The target was a MobA-like NTP transferase domain-containing protein from Actinomycetes.

Target sequence: MILAGGRASRMGGVDKAALGLGGRSLLARVTDAVRDARQVVLVGPERPGVRVDVVTREDPPGSGPVAGIGAALPYVTAPVTVVLAADLPFLGWNQVRRLREALERGPEVALAVDDRGRDQLLLAAWRTAALRSRVEALGDLTGVAVRRLLTGVEVDRLALERAPDGPPPWFDCDTEQDLRAAERWT

Starting antibody Fv, numbered sequentially along each chain: VH: QVQLVQSGAEVKKPGSSVKVSCKASGYTLSTDVFHWVRQAPGQGLEWMGEIDLEDGDTDYNQRFKGRVTITADESTSTAYMELSSLRSEDTAVYYCARTYIENRRNKFIWGQGTLVTVSS VL: DIVMTQTPLSLSVTPGQPASISCRSSQSLVHSNGKSLLHWYLQKPGQSPQLLIYEASKRASGVPDRFSGSGSGTDFTLKISRVEAEDVGVYYCMQYYTWPWTFGQGTKLEIK

Modelled complex:
């Protein structure tokens, strides 16, 4: 599932998931990283030119990423759910595969960490049953921090591979300055 | 060993405020949530709220919302709890606790506690 | 909020004898992997709480094997097979299934 709604995904009132980077929208770049998924669920407004299987949204809109996950889960049937922010332009198919494969070692979630050891909570692969259980336990999902999904969950933290002179896969485009910085790698 | 060291005991008058500190020593934090829990004399434990050290995101027990402010300084690995409009029933030991993930499991550690006495 | 009810609230035990403390939650604490999200703490006189049992049944590091936890869902038990003088204090169960975290009222263990 791809989380493309909410205030953090906008720059000056513009939908940043639709912004171009190197001739492609940020959303299009993220969907390419999951091109072999059985199903792609977009949480947020539908965007032209991007193929997803389901479009849904939290009610009310802007209730936060956990509410978005809750809105998407009824459509998910796969045993593994990859949860991604829409603003990860350098995420590759291989990094997503590494997260999914880490679940085979036994954890309930595998999440990426950056080069400072910071958890990337919206760059993660979940056992769907565990994710659903945590969402159900939380009750009201409005404004709930993503970290609350991790309570009681067995977590693997993965350092994803980065080319020596290449962009980090966890790079997120939050501002126009970020977008300009990201263009040096396109 | 990670340890949490809290500021010393305080005596306060009704209507004033208190700010208790909690410093994590001997480590670099990666995923850290600091919690505040209080224990009135002869009473049980009561969770007051929490803060994520990295982004400053807070959650409060509704019983204290409006009177408690939890803050953090990532550069010094220190969390703070400020309780305002103190009453005599706020006399308690105030504990900080830290949760983090190690070896796939949530871990919990506690500070030594800070006695706050509210009297006229 | 999830209400945690401990029984008894006070327990007086002859050294060498067993002790048992119950904790009941107002709703199930079971995660999808079968674990119950409940901890047991001991607060010795003048000290902060110390973790004894995590996930309802697993002993924390350094905890003697005379302590055991059992139960699932809504009913949990802490057992001490042979009480020693160092076991005095107040025992708490705590749920971390959802927010806010809530504690039982505590069970004070004393030596006769």
């Amino acid at each position: 599932m791809i989380l493309a709604g909410g205030r953090a995904s906008r720059m000056g009132g513009v939908d940043k998931a639709a912004l171009g980077l190197g001739g492609r929208s940020l959303l299009a770049r993220v969907t390419d990283a999951v091109r072999d998924a059985r199903q792609v669920v977009l949480v947020g407004p539908e965007r032209p030119g991007v193929r997803v299987d389901v479009v849904t949204r939290e009610d009310p809109p802007g209730s936060g990423p956990v509410a978005g996950i809750g809105a998407a889960l009824p459509y998910v049937t796969a045993p593994v759910t990859v949860v991604l922010a829409a603003d990860l332009p350098f995420l590759g198919w291989n990094q997503v595969r590494r997260l999914r494969e880490a679940l085979e070692r036994g954890p309930e979630v595998a999440l990426a960490v950056d080069d400072r050891g910071r958890d990337q909570l919206l760059l993660a692969a979940w056992r769907t049953a565990a994710l659903r259980s945590r969402v159900e336990a939380l009750g009201d999902l409005t404004g709930v921090a993503v970290r609350r999904l991790l309570t009681g969950v067995e977590v693997d933290r993965l350092a994803l591979e980065r080319a020596p002179d290449g962009p980090p896969p966890w790079f997120d485009c939050d501002t126009e300055q970020d977008l300009r910085a990201a263009e040096r790698w396109t | 060993q990670v340890q949490l060291v809290q500021s010393g005991a305080e005596v306060k008058k009704p209507g004033s405020s208190v700010k208790v500190s909690c410093k994590a020593s001997g480590y670099t934090l990666s995923t850290d949530v600091f919690h505040w829990v209080r224990q009135a004399p002869g009473q049980g434990l009561e969770w007051m709220g929490e803060i994520d050290l990295e982004d400053g995101d807070t959650d409060y027990n509704q019983r204290f919302k409006g009177r408690v402010t939890i803050t953090a300084d990532e550069s010094t690995s220190t969390a703070y709890m400020e309780l305002s409009s103190l009453r005599s029933e706020d006399t308690a030991v105030y504990y900080c606790a830290r949760t983090y993930i190690e070896n796939r499991r949530n871990k919990f550690i506690w500070g030594q506690g800070t006695l706050v006495t509210v009297s006229s | 909020d999830i209400v945690m009810t401990q029984t008894p609230l006070s327990l007086s035990v002859t050294p060498g004898q067993p002790a048992s403390i119950s904790c009941r939650s107002s709703q199930s604490l079971v995660h999808s992997n079968g674990k119950s999200l409940l901890h047991w703490y001991l607060q010795k006189p003048g000290q902060s709480p110390q973790l004894l049992i995590y996930e309802a049944s697993k002993r924390a590091s350094g905890v003697p094997d005379r302590f055991s936890g059992s139960g699932s869902g809504t009913d949990f038990t802490l057992k001490i097979s042979r009480v020693e003088a160092e076991d005095v204090g107040v025992y708490y169960c705590m749920q971390y299934y959802t927010w806010p975290w809530t504690f039982g009222q505590g069970t004070k263990l004393e030596i006769k």

Nothing was measured in a lab; every structure and effect described here was a computed prediction.

## Variant 1: heavy N106L

Heavy N106L, in CDR-H3, was expected to hurt badly and was dropped. Heavy Asn106 had hydrogen-bonded to the backbone of target Gly152, which a leucine side chain cannot do. The variant could not be placed reliably, so a preference for polarity here was only an inference.

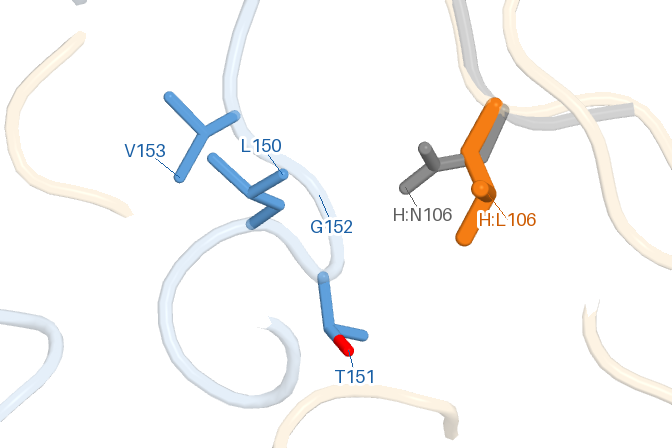
Heavy N106L is shown near target Thr151, Gly152 and Val153, with the old side chain gray, the new one orange and target residues blue. These views use one predicted model apiece and draw its polar contacts as dashes; the description keeps to bonds found in a majority of the models.

## Variant 2: heavy S30G

In CDR-H1, heavy S30G was expected to help and was kept. The serine's hydrogen bond to target Arg157 gave way to a backbone-to-backbone bond with target Gly117, while the backbone of heavy Thr31 gained one to target Asp119. Glycine's flexibility may have let the loop settle more comfortably.

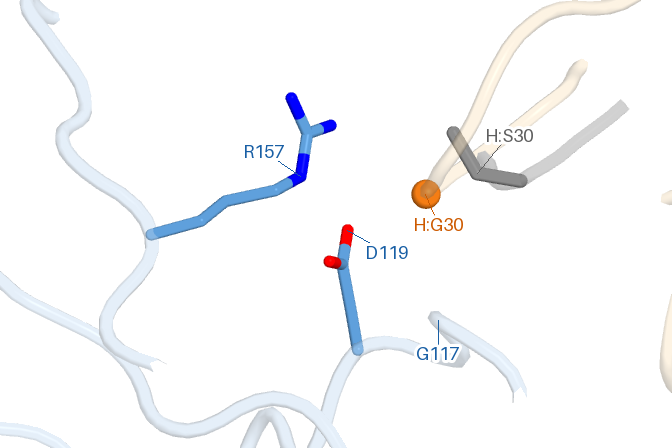
Heavy S30G is shown with target Gly117, Asp119 and Arg157.

## Variant 3: heavy T31N

The neighboring replacement, heavy T31N, was expected to hurt greatly and was set aside. The threonine had hydrogen-bonded to target Asp119 and packed against target Arg147. Asparagine may have disturbed that particular arrangement, though no dependable complex emerged to show how.

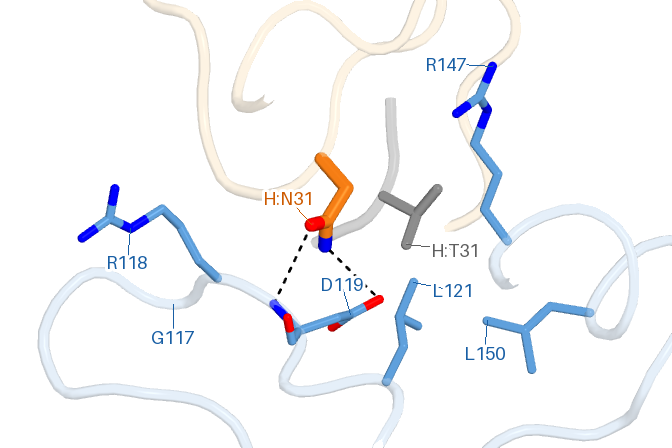
Heavy T31N is shown with target Asp119, Arg147 and Leu150.

## Variant 4: light H31E

Light H31E, in CDR-L1, was expected to hurt severely and was discarded. The histidine had hydrogen-bonded to target Glu108 and Ser133 and rested against target Ala130 and Arg134. The variant's placement was uncertain, but repulsion between the new glutamate and target Glu108 was a plausible cause.

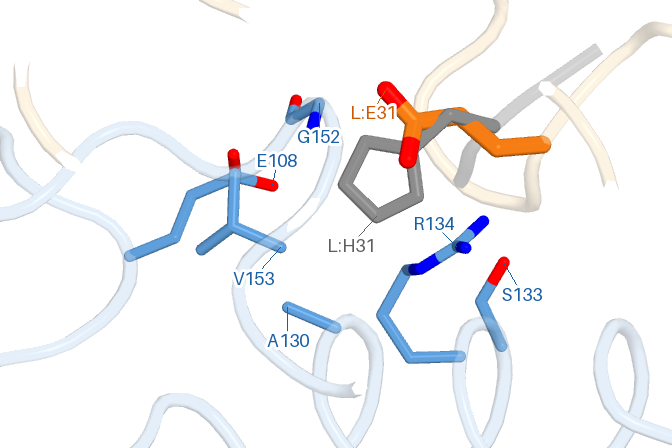
Light H31E is overlaid on the earlier design's pose, beside target Glu108, Ser133 and Arg134.

## Variant 5: light P100T

The CDR-L3 replacement light P100T was expected to help and joined the best design so far. Neither residue touched the target consistently, so the effect was presumably indirect. Target Arg147 traded salt bridges with heavy Glu50 and Asp57 for one with heavy Glu54, and heavy Gly30 lost its backbone bond. These shifts did not clearly explain the gain.

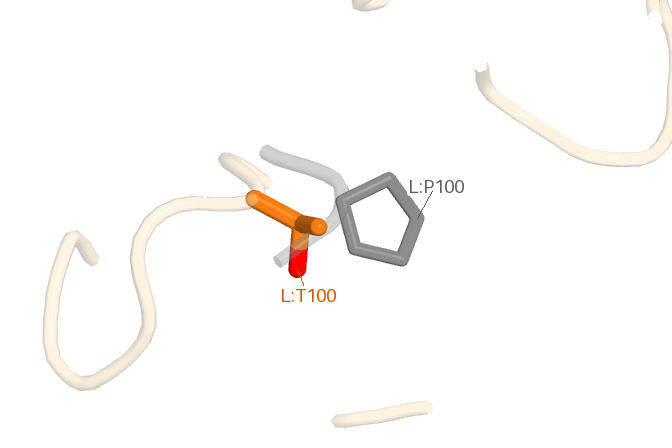
Light P100T is shown, with no target residue near enough to draw.

## Variant 6: heavy T31N

Tried again with light Thr100 in place, heavy T31N was expected to help and was retained. By now the threonine lay against target Arg157, without its bonds to target Asp119, so there may have been less to lose. The asparagine packed against target Leu150, and heavy Glu50 and Asp57 regained salt bridges to target Arg147. The same replacement thus had opposite effects in designs one residue apart.

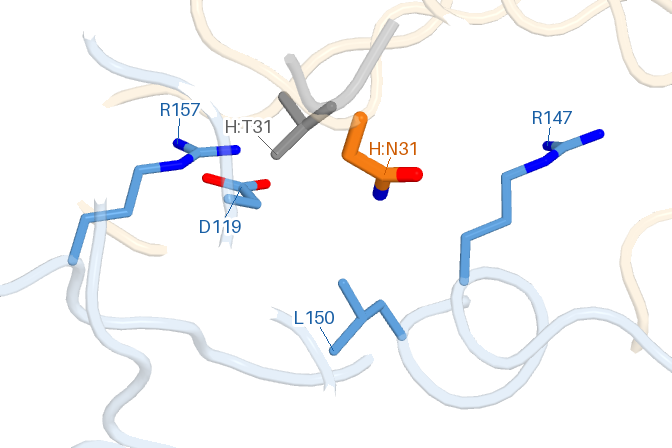
Heavy T31N is shown with target Asp119, Arg147, Leu150 and Arg157.

## Variant 7: light W99G

Light W99G, in CDR-L3, was expected to make little difference and was not adopted. Tryptophan had packed against target Leu138 and Arg148, whereas glycine only grazed target Thr151. Heavy Asp59 took over from heavy Glu50 in pairing with target Arg148, among other exchanges, so gains and losses may have balanced.

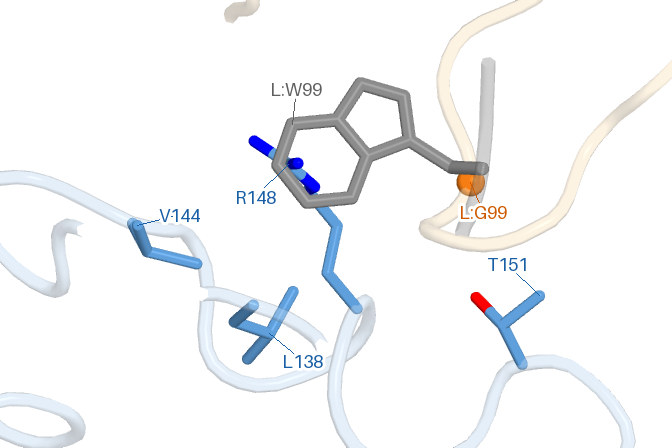
Light W99G is shown with target Leu138, Arg148 and Thr151.

## Variant 8: heavy D52W and N106F, light N33H and W99Q

Together, heavy D52W and N106F with light N33H and W99Q were expected to hurt, and none was kept. Heavy Trp52 still lay against target Arg147 but lacked the salt bridge. Heavy Phe106 and light His33 exchanged hydrogen bonds, to the target's Val153 backbone and Glu108 respectively, for packing. Light Gln99 gained a hydrogen bond to target Arg148. The lost polar contacts may have mattered, but no single replacement could be blamed.

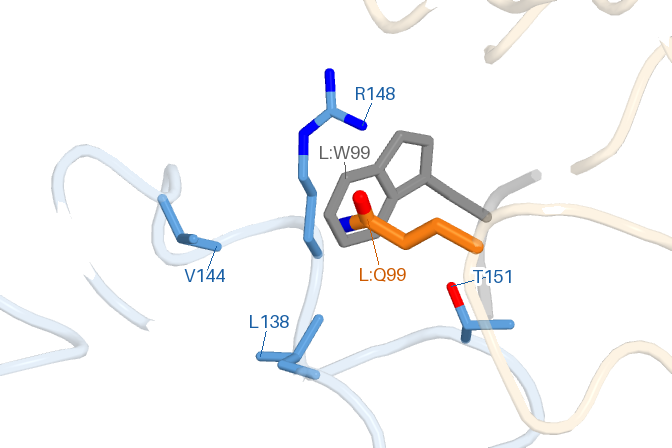
Light W99Q is shown with target Leu138, Val144 and Arg148.

## Variant 9: heavy D57E, D59G and R104Y, light S32D

Combining heavy D57E, D59G and R104Y with light S32D was expected to hurt greatly, and the set was dropped. Heavy Asp57 had paired with target Arg147 and Arg148. Heavy Arg104 had formed a salt bridge with target Asp156 and packed along target Pro107 and Val155. The other two positions had made only glancing contact. Losing the arginine was a plausible cause, but four simultaneous changes and no trustworthy structure left this open.

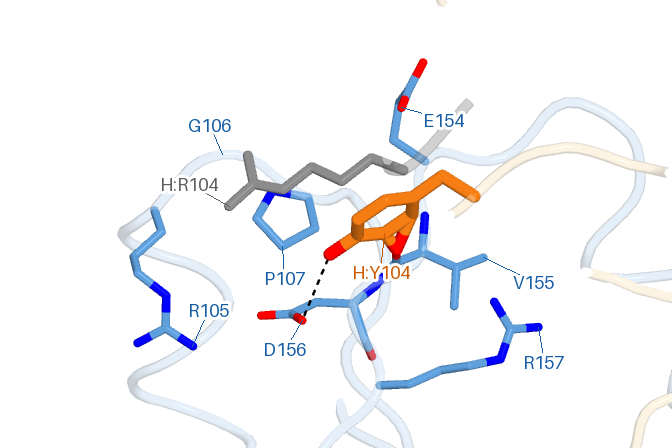
Heavy R104Y is shown with target Pro107, Val155 and Asp156.

## Variant 10: heavy Y100F

Removing a CDR-H3 hydroxyl through heavy Y100F was expected to hurt, so tyrosine stayed. Neither ring made a lasting target contact. Light His31 lost its hydrogen bond to target Ser133, but the contacts offered no direct explanation.

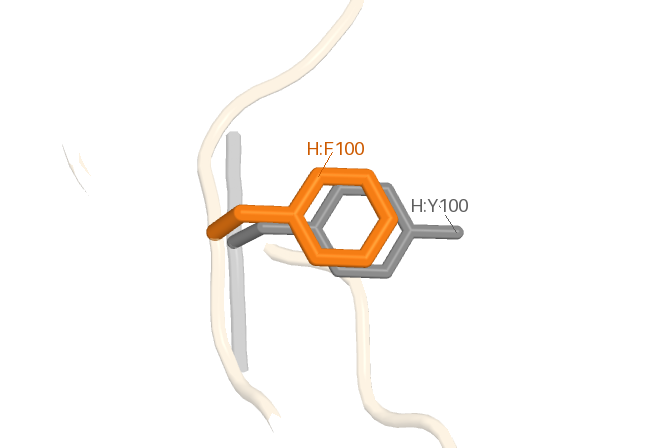
Heavy Y100F is shown, with no target residue within drawing range.

## Variant 11: heavy E54Y and N106Q, light G34D and W99G

As a group, heavy E54Y and N106Q with light G34D and W99G were expected to help, and all four entered the best design so far. Heavy Tyr54, in CDR-H2, replaced a salt bridge to target Arg118 with packing, which suits an aromatic ring beside arginine. Heavy Gln106 stayed polar but lost the bond to the target's Val153 backbone, and light Asp34 made no consistent contact.

Light Gly99 gave up tryptophan's packing, possibly making room for target Arg148, which gained a salt bridge to heavy Asp59 and a hydrogen bond to the backbone of light Thr98. No one replacement could be credited.

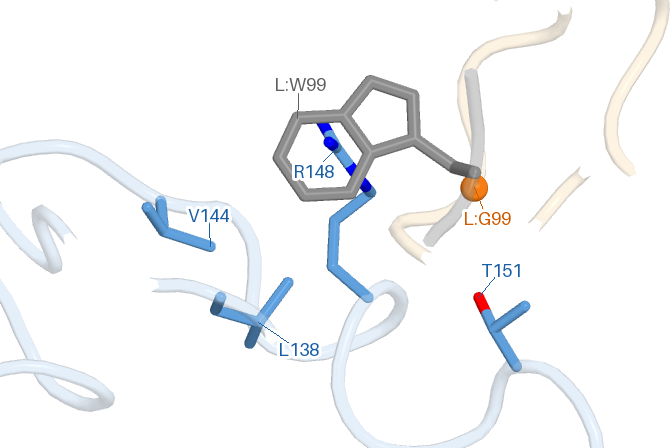
Light W99G is shown with target Leu138, Val144, Arg148 and Thr151.

## Variant 12: heavy D52Q

Heavy D52Q, in CDR-H2, was expected to neither help nor hurt, and aspartate remained. Both side chains packed against target Arg147. The aspartate had already lost its salt bridge there, perhaps making its charge dispensable.

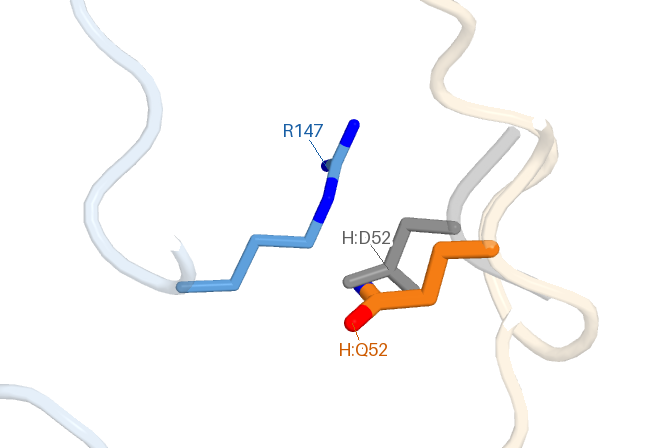
Heavy D52Q is shown with target Arg147.

## Variant 13: light G99L

Restoring bulk with light G99L was expected to hurt, so glycine was kept. Leucine added packing against target Leu138, Val144 and Arg148, but heavy Asp59 lost its salt bridge to that arginine and light Leu37 lost its packing on target Thr151. The new contacts apparently did not repay the rearrangement around them.

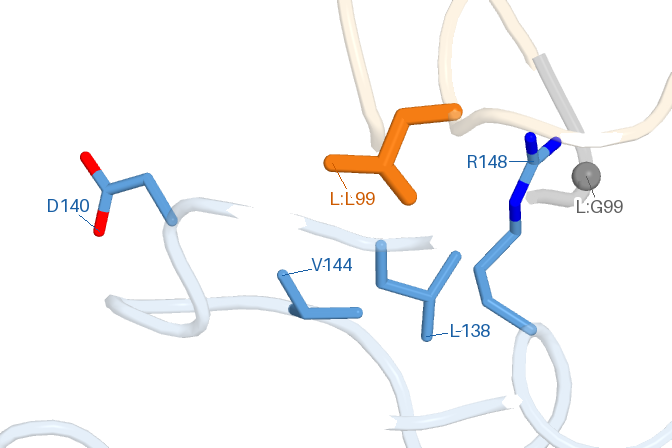
Light G99L is shown near target Leu138, Val144 and Arg148, with the old binder overlaid on the new pose.

## Variant 14: heavy L29S

Little change was expected from heavy L29S, in CDR-H1, and it was left out. Leucine's backbone hydrogen bond to target Arg157 faded to marginal contact. Salt bridges from heavy Asp52 to target Arg147 and from heavy Asp57 to target Arg148 returned, possibly compensating.

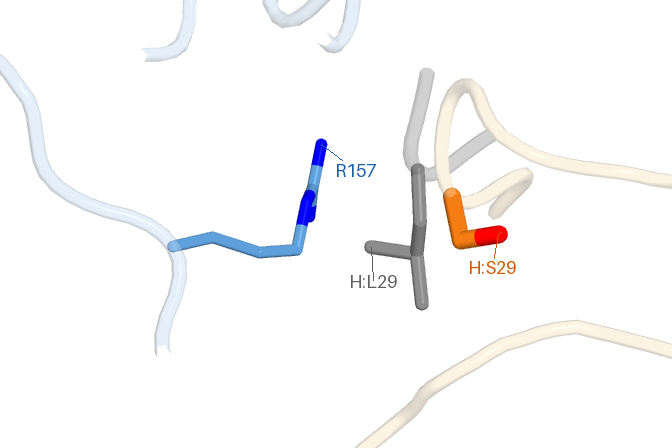
Heavy L29S is shown with target Arg157.

## Variant 15: heavy G30D, N31G, R104P and Q106S

Heavy G30D, N31G, R104P and Q106S were jointly expected to hurt severely and were rejected. Of the original four residues, only heavy Arg104 had made substantial contacts. Proline lacks both its charge and its backbone NH, so it may have broken the links to target Asp156 and Val155. That replacement was not tested alone, however, and the complex could not be modelled with confidence.

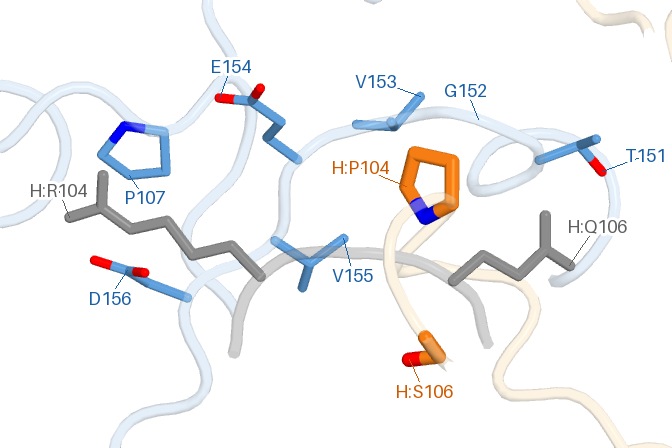
Heavy R104P and Q106S are overlaid on the earlier design's pose, near target Pro107, Gly152, Val155 and Asp156.

## The final design and what the target favored

Variant 11 was the best overall, with a confidently modelled interface predicted to be far better than the starting one. It carried heavy S30G, T31N, E54Y and N106Q, plus light G34D, W99G and P100T.

Final sequence: VH: QVQLVQSGAEVKKPGSSVKVSCKASGYTLGNDVFHWVRQAPGQGLEWMGEIDLYDGDTDYNQRFKGRVTITADESTSTAYMELSSLRSEDTAVYYCARTYIENRRQKFIWGQGTLVTVSS VL: DIVMTQTPLSLSVTPGQPASISCRSSQSLVHSNDKSLLHWYLQKPGQSPQLLIYEASKRASGVPDRFSGSGSGTDFTLKISRVEAEDVGVYYCMQYYTGTWTFGQGTKLEIK

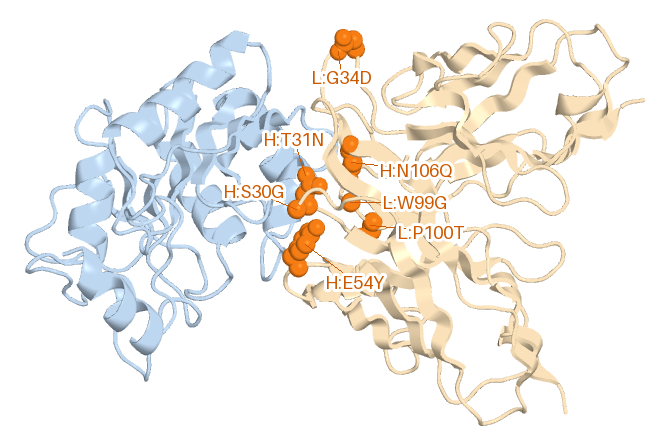
The whole final complex is shown with the target pale blue, the binder pale orange and side chains that differ from the start as orange spheres.

The predictions favored complementary charges across the interface. Acidic heavy Glu50, Asp57 and Asp59 met the target's helical Arg147 and Arg148, while basic heavy Arg104 and light Lys35 met target Asp156 and Glu154. Light His31 supplied a hydrogen bond to target Glu108. Aromatic and aliphatic side chains completed the fit: heavy Tyr54 on target Arg118, heavy Ile101 on target Val155, and light Leu37 and Tyr96 around target Thr151.

They also favored glycine at heavy 30, tyrosine at heavy 100, an amide at heavy 106 and threonine at light 100, with asparagine at heavy 31 helping only once that threonine was present. They argued against glutamate at light 31, hydrophobic residues at heavy 106, leucine at light 99 and, less certainly because it was never changed alone, replacing heavy Arg104.